Interviewer: What is the target, and where does the binder sit?

Designer: It is a Frigidibacter protein of the polyketide cyclase / dehydrase and lipid transport family. The site is a hydrophobic cleft between its beta sheet and helices, rimmed with arginines and lysines. Every structure and outcome here is computational: a model's assessment of the predicted interface, rather than an experiment, settles each verdict.

Interviewer: The target's sequence is: MKFSTKEDIEAPVAFVFAELSDFDGFERAAMRRGATIKRLDRRTEPVAGMSWALEFRWRGRERKMVTDMTAYDPPQAMAFLAESAGFEMVLELSFLEMSRRRTRLAVELQIKPRTLASRIMLQSLKLGKAKLSRKFAARVRMAADEIEARHLKQQS

The starting design, a 75-residue minibinder, is: QEEYGENYSFFDFLADWALELLRDAPEDSPAAEVRDQLYLFALSLAGAGAASGSVMSAEERVAWLLGEDEEEEEQ

Computed backbone of the complex, before any changes:
Amino acid sequence: MKFSTKEDIEAPVAFVFAELSDFDGFERAAMRRGATIKRLDRRTEPVAGMSWALEFRWRGRERKMVTDMTAYDPPQAMAFLAESAGFEMVLELSFLEMSRRRTRLAVELQIKPRTLASRIMLQSLKLGKAKLSRKFAARVRMAADEIEARHLKQQS
Amino acid sequence: QEEYGENYSFFDFLADWALELLRDAPEDSPAAEVRDQLYLFALSLAGAGAASGSVMSAEERVAWLLGEDEEEEEQ
Repeated sequence: MKFSTKEDIEAPVAFVFAELSDFDGFERAAMRRGATIKRLDRRTEPVAGMSWALEFRWRGRERKMVTDMTAYDPPQAMAFLAESAGFEMVLELSFLEMSRRRTRLAVELQIKPRTLASRIMLQSLKLGKAKLSRKFAARVRMAADEIEARHLKQQS
Repeated sequence: QEEYGENYSFFDFLADWALELLRDAPEDSPAAEVRDQLYLFALSLAGAGAASGSVMSAEERVAWLLGEDEEEEEQ
């Protein structure tokens, strides 16, 4: 099952990439939502091969996930692969410089089953996928608007 | 007070998209399980800045994901 969208952002490619790679700030946001996160490698800066474990008690269940950064190519791309007991998830972000002041952000999110039970569970979303896809695109547009707003505030 | 611009990241927008999914799913349904996984994925993407921890082998990752932390007593 795949969700994808492209959004044009009125900001330089380096600025847009930096906004999506502020991982220290992101960690605080995850902890604020109740997640425990622990690195599983010894790398000291963002690079392909970084990995981490997430542990989170959500809706009365213990939730576990391991995530790998599979690509980190500033300012053009980053990608992530995550695994849980029943699912594999991929996020791919690409950044195309349209001009010195405009970036095209392409976002692709995919979820795949690792078990027969998980495959059956994914079937339950198919009736609602069109609505989910529209809301996905809308949320990415909102994020793009926020990045544009921050860029404008930083220009004197 | 927190506002959108300072601590609200791209991955927070993905997490909120997933939470909207969860709001509409019947509790404990198969659909709700998938939507929970998408939420966890969005949260995990925020974890790339986490401090270094223990290295984990491929076998250890599989065992950890399957919930092997339960002790095996029986003397």

Each trial edits the parent, meaning the best design so far. What does F41M do?

Designer: It is predicted to weaken binding. Binder F41, on helix 2, nestles among target M65, A82, M89, V90, L91 and L109. Methionine keeps only M65, M89 and L109, so a flexible chain probably fills this pocket less well than a flat ring.

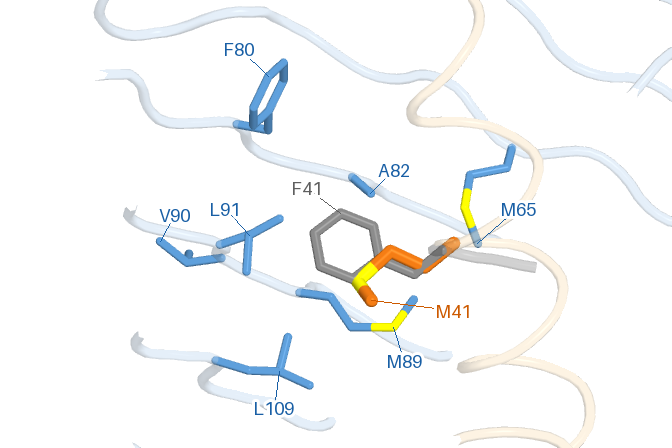
F41M beside target M65, M89 and L109, with the old side chain gray, the new one orange and target residues blue. Here and below, any dashes link polar atoms that lie close in one sampled model; the text follows the consensus of the predictions, so the two can differ.

Interviewer: What about L65I?

Designer: Predicted binding is essentially unchanged. On helix 3, isoleucine keeps leucine's contacts with target V66, E83 and S84, and trades K64 and M65 for A85. Either shape seems to suit this patch of sheet, and the parent stays.

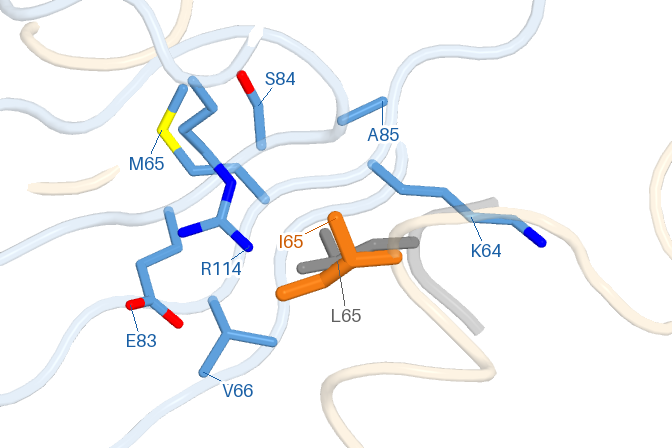
L65I with target K64, V66, E83, S84 and A85.

Interviewer: And D36P+A50N?

Designer: The pair underperforms in silico. Proline still touches target W58 and R63, but loses aspartate's hydrogen bond and salt bridge to them. In the binder's following loop, N50 hydrogen-bonds to target E27, giving up alanine's contacts with I37 and R39. Proline could strain helix 2, though either edit might be responsible.

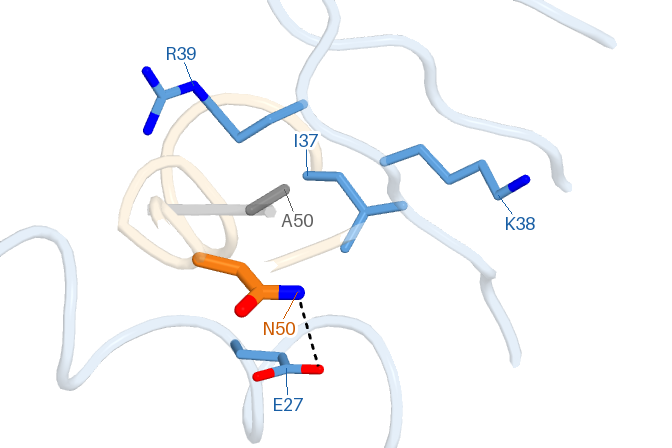
A50N with target E27, I37 and R39.

Interviewer: How does A15Q+F41N fare?

Designer: It is predicted to weaken binding sharply, and the model cannot place the binder reliably. Binder A15, on helix 1, only grazes target R33 in the parent, while F41 fills the hydrophobic pocket. A small polar asparagine there is the likelier culprit, but the edits are not separated.

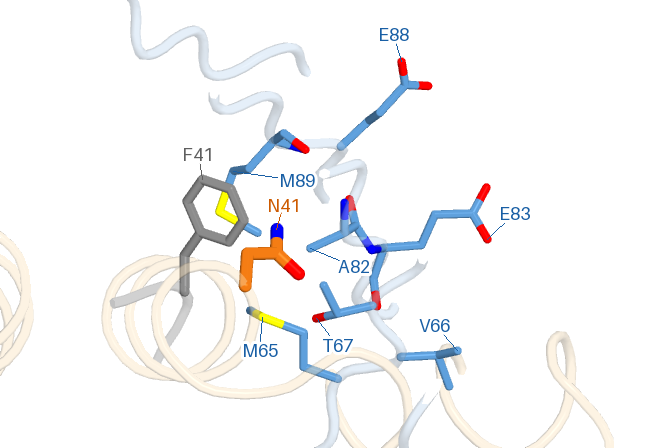
F41N, laid onto the earlier design's pose, near target M65, A82 and M89.

Interviewer: What happens with E27S?

Designer: It performs like the parent in silico. This binder loop residue exchanges a salt bridge with target R59 for a backbone hydrogen bond to it. That charge pair appears dispensable, but the edit is not kept.

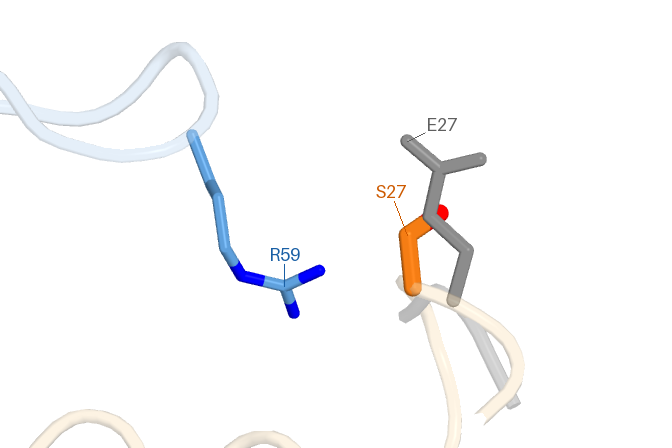
E27S beside target R59.

Interviewer: What comes of E33D+L45Q?

Designer: It underperforms badly in silico, with no trustworthy binding geometry. On the parent's helix 2, E33 pairs with target R61 and R63 and touches M121, while L45 rests against target F80 and L91. Aspartate shortens the charge's reach, and glutamine brings a polar amide to a greasy surface. Either could contribute.

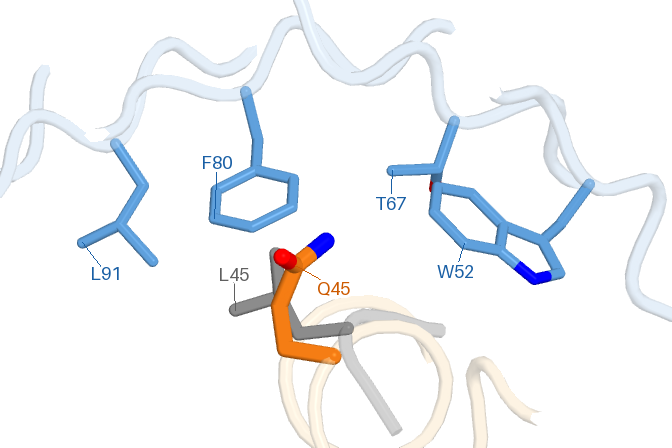
L45Q with target W52, T67, F80 and L91.

Interviewer: And E2D+N7Y?

Designer: Predicted binding hardly moves, so the parent stands. Both lie in the binder's N-terminal tail. Position 2 has no lasting target contact before or after, and tyrosine finds none where N7 brushes target R28 and R32.

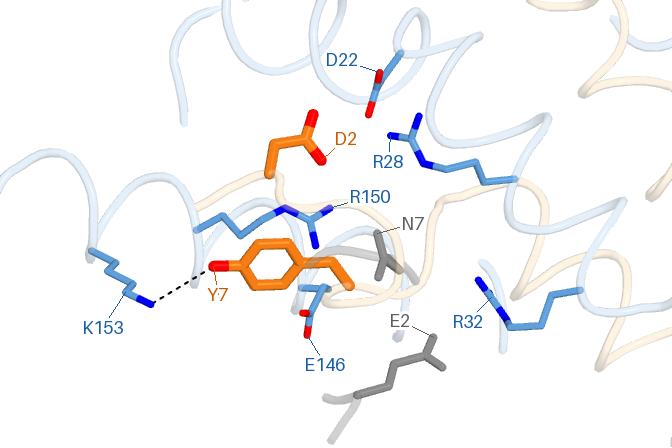
N7Y and E2D, with target R28, R32, E146 and R150.

Interviewer: What does R61M do?

Designer: The model predicts weaker binding. Binder R61, on helix 3, forms a salt bridge with target D68, and methionine replaces that with a nonpolar contact to target L40. Salt bridges from binder E20 and E33 also disappear, so the cost may extend beyond the edited position.

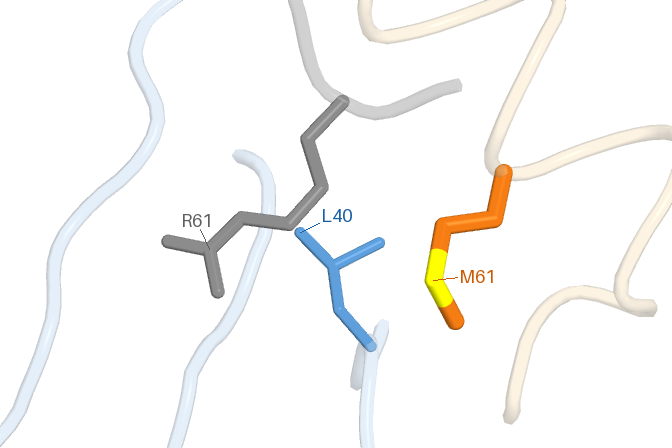
R61M near target L40, with the old binder laid onto the new pose.

Interviewer: How about A31H+F41Y?

Designer: A large loss of binding is predicted, and the binder's placement becomes uncertain. The parent's A31, early in helix 2, makes a backbone hydrogen bond to target S124. Histidine adds bulk there, while tyrosine adds a hydroxyl in the pocket around binder F41. Without a reliable structure, neither can be singled out.

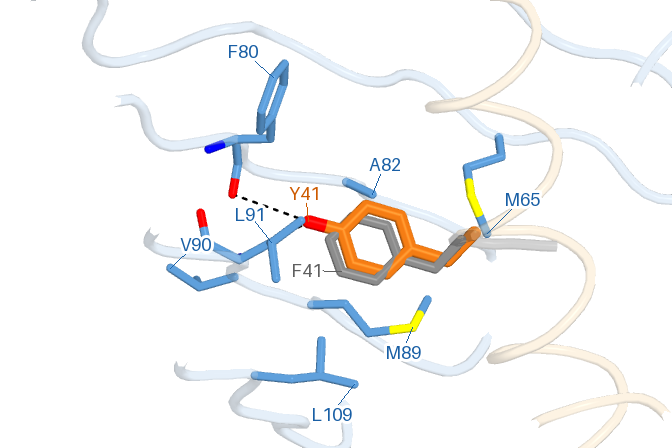
F41Y among target M65, F80, A82, M89 and L91.

Interviewer: What is the outcome of W17Y+W64F?

Designer: This underperforms the parent in silico. On helix 1, tyrosine preserves tryptophan's hydrogen bond to the backbone of target L132 and its contacts with K135, F136 and R139, but no longer reaches F3. On helix 3, phenylalanine still lies against target A53, E55, K64 and V66, but loses a backbone hydrogen bond to K64. Both rings shrink, and this trial cannot say which matters.

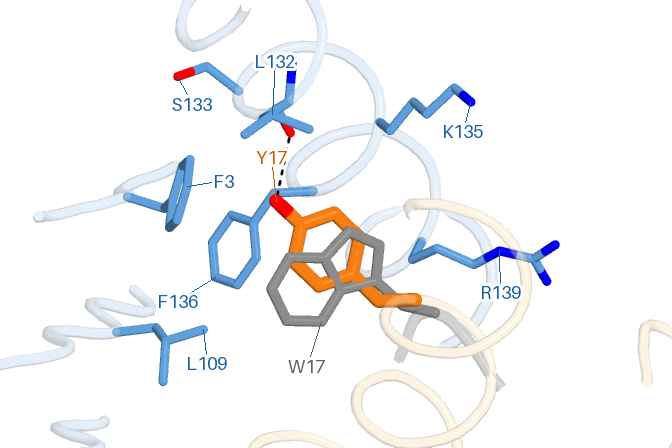
W17Y with target F3, L132, K135, F136 and R139.

Interviewer: And F41M+L65F?

Designer: Together they are predicted to weaken binding greatly, leaving no dependable model of the complex. F41M alone costs less, so replacing the leucine that lies along target K64 to V66 seems to add to the damage. Whether L65F would hurt by itself is unknown.

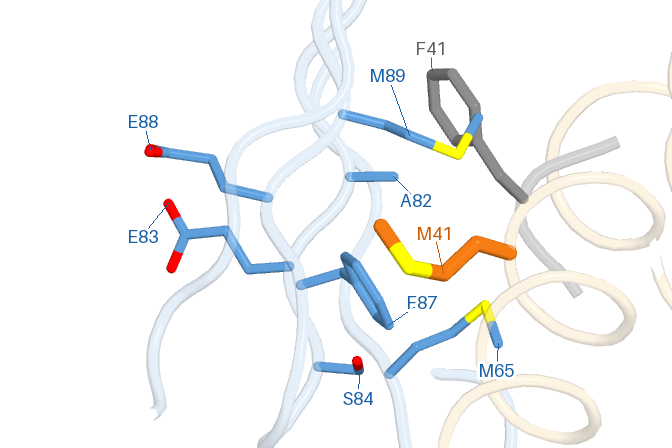
F41M with target M65, A82, F87 and M89.

Interviewer: What about D36L?

Designer: It is predicted to strengthen binding and becomes the parent. Leucine gives up the hydrogen bond to target W58 and the salt bridge to R63, yet stays against both. It probably suits the indole ring and the arginine's hydrocarbon stem, and avoids the cost of partly burying a charge. This also suggests that losing those bonds does not by itself explain D36P+A50N.

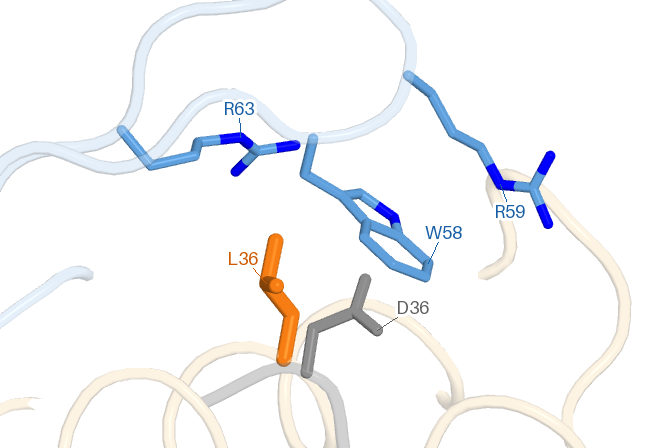
D36L with target W58, R59 and R63.

Interviewer: How does L22I+E68T compare?

Designer: It ties with the parent in silico and is set aside. Isoleucine on helix 1 touches target W58 just as leucine does. At the end of helix 3, threonine loses only glutamate's faint contact with target K64.

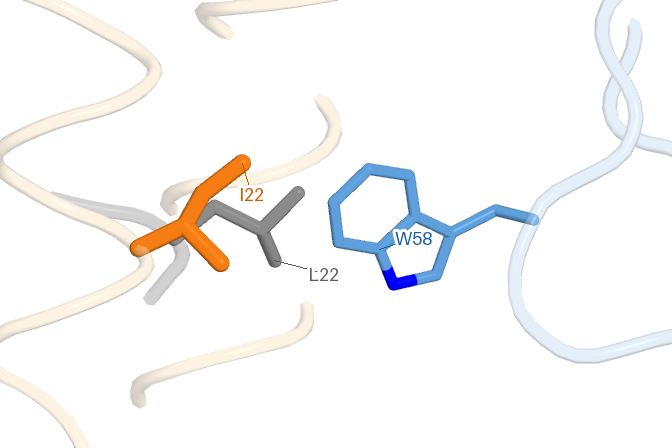
L22I beside target W58.

Interviewer: And R35Y+S52E?

Designer: This pair outperforms in silico, and both edits carry forward. On helix 2, tyrosine keeps arginine's contact with target L125 and adds L132, a plausible match of ring to leucines. In the loop after that helix, glutamate swaps serine's hydrogen bond to target E27 for a salt bridge with R42. Binder A51 and G53 also gain backbone hydrogen bonds to target R39. The credit cannot be divided.

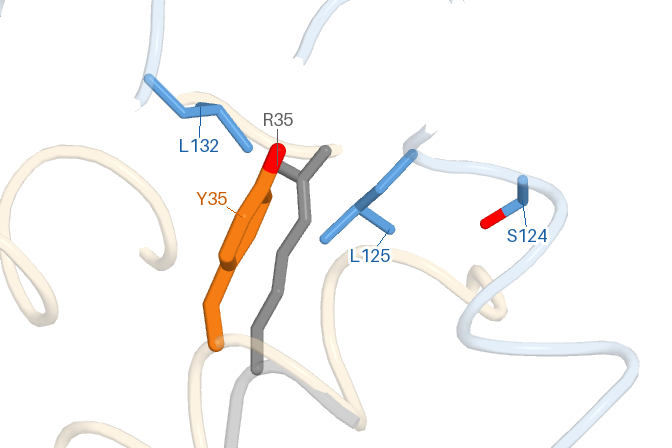
R35Y with target S124, L125 and L132.

Interviewer: What does A31E+S54P do?

Designer: Stronger binding is predicted, making this the new parent. Direct contacts explain little: binder position 31 only skims target S124 and L125 before and after, as position 54 does target R39 and L40. Nearby, binder G53 and M56 gain backbone hydrogen bonds to target R42 and L40. Proline may stiffen the loop in a useful shape, but neither edit is tested alone.

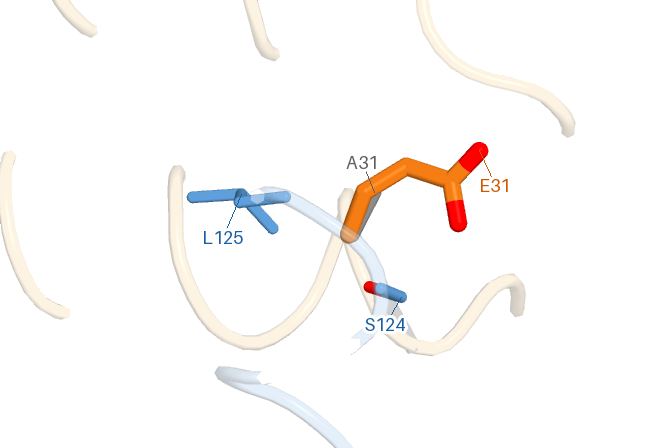
A31E near target S124 and L125.

Interviewer: What about F41Y+A50L?

Designer: In silico, it underperforms. Tyrosine retains most of phenylalanine's pocket contacts and hydrogen-bonds to the backbone of target F80 and L91. L50 keeps target I37 and adds E27 and a backbone hydrogen bond to R39. Yet binder Y39, L43 and A46 lose contacts with target F56, A35 and F26, respectively. The added bulk may shift helix 2, though which edit does so is unclear.

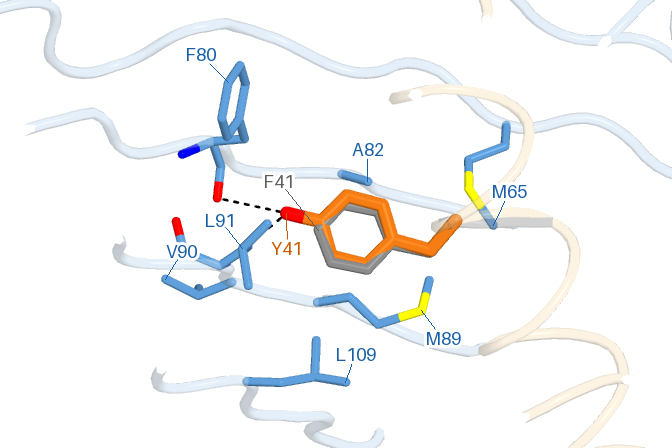
F41Y with target M65, F80, M89, L91 and L109.

Interviewer: And W64F?

Designer: Predicted binding stays about level, and the parent is retained. Phenylalanine covers target A53, E55, K64 and V66 as tryptophan does, without the backbone hydrogen bond. That points to W17Y as the likelier cost in W17Y+W64F, although the parent differs now.

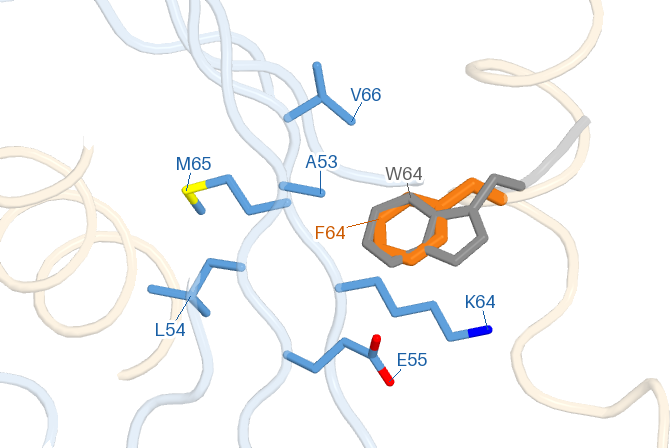
W64F against target A53, E55, K64 and V66.

Interviewer: How does Q37N fare?

Designer: It matches the parent in silico, so glutamine stays. The shorter amide on helix 2 still hydrogen-bonds to target S84 and touches F87, and it adds M89. Either length seems to fit.

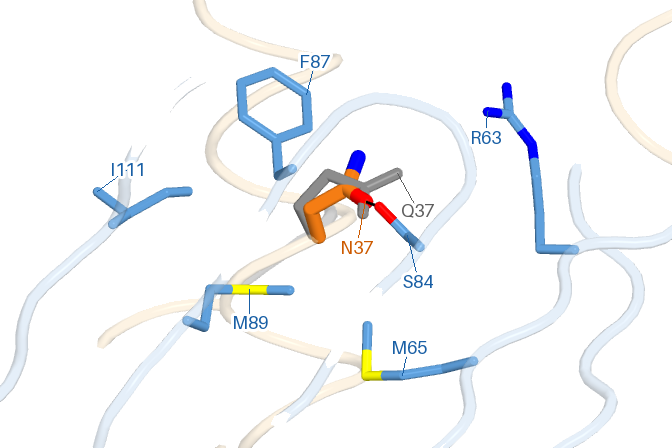
Q37N with target S84, F87 and M89.

Interviewer: And D12E?

Designer: No clear change in binding is predicted, and it is not kept. Glutamate on helix 1 maintains aspartate's salt bridge with target R33 and also touches A29, while binder F10 and L43 lose contact with target V140 and F56.

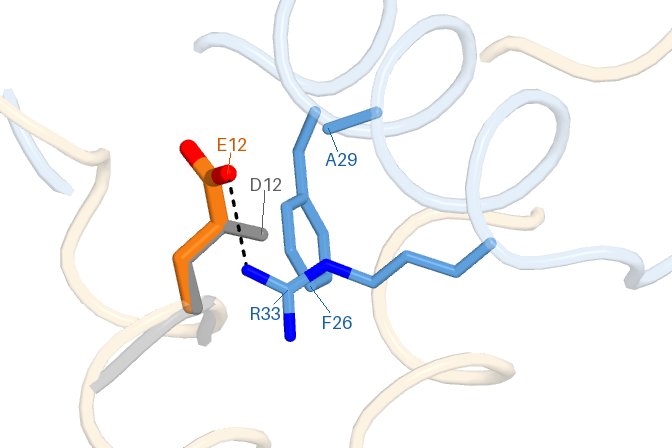
D12E with target F26, A29 and R33.

Interviewer: Which design is best overall?

Designer: The one carrying A31E+R35Y+D36L+S52E+S54P. It far outperforms the start in silico, and its interface is predicted with confidence.

Its sequence is: QEEYGENYSFFDFLADWALELLRDAPEDSPEAEVYLQLYLFALSLAGAGAAEGPVMSAEERVAWLLGEDEEEEEQ

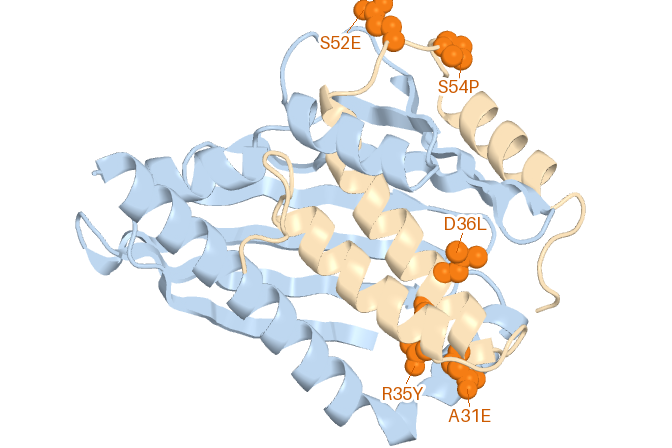
The final complex, with the target pale blue, the binder pale orange and side chains that differ from the start as orange spheres.

Interviewer: So what does this target want from a binder?

Designer: The predictions favor a hydrophobic core with phenylalanine at binder position 41, among target M65, F80, M89, L91 and L109. Every variant replacing it does worse, though only methionine is tried alone. Binder L45 beside it and tryptophan at 17, reaching target F3, also look worth keeping, on evidence from paired edits. Binder F10, F11, V34 and L40 make further hydrophobic contacts but are untested.

At the edges, the predictions favor leucine at binder 36 against target W58 and R63, and arginine over methionine at 61, near target D68. They favor tyrosine at 35 together with glutamate at 52, facing the target's leucines and R42 respectively, and glutamate at 31 together with proline at 54. Binder positions 12, 37, 64 and 65 accept the similar side chains tried singly.

The predictions argue against polar or smaller residues in the core, probably against proline within helix 2, and against assuming that an extra hydrogen bond or salt bridge will make up for a poorer fit.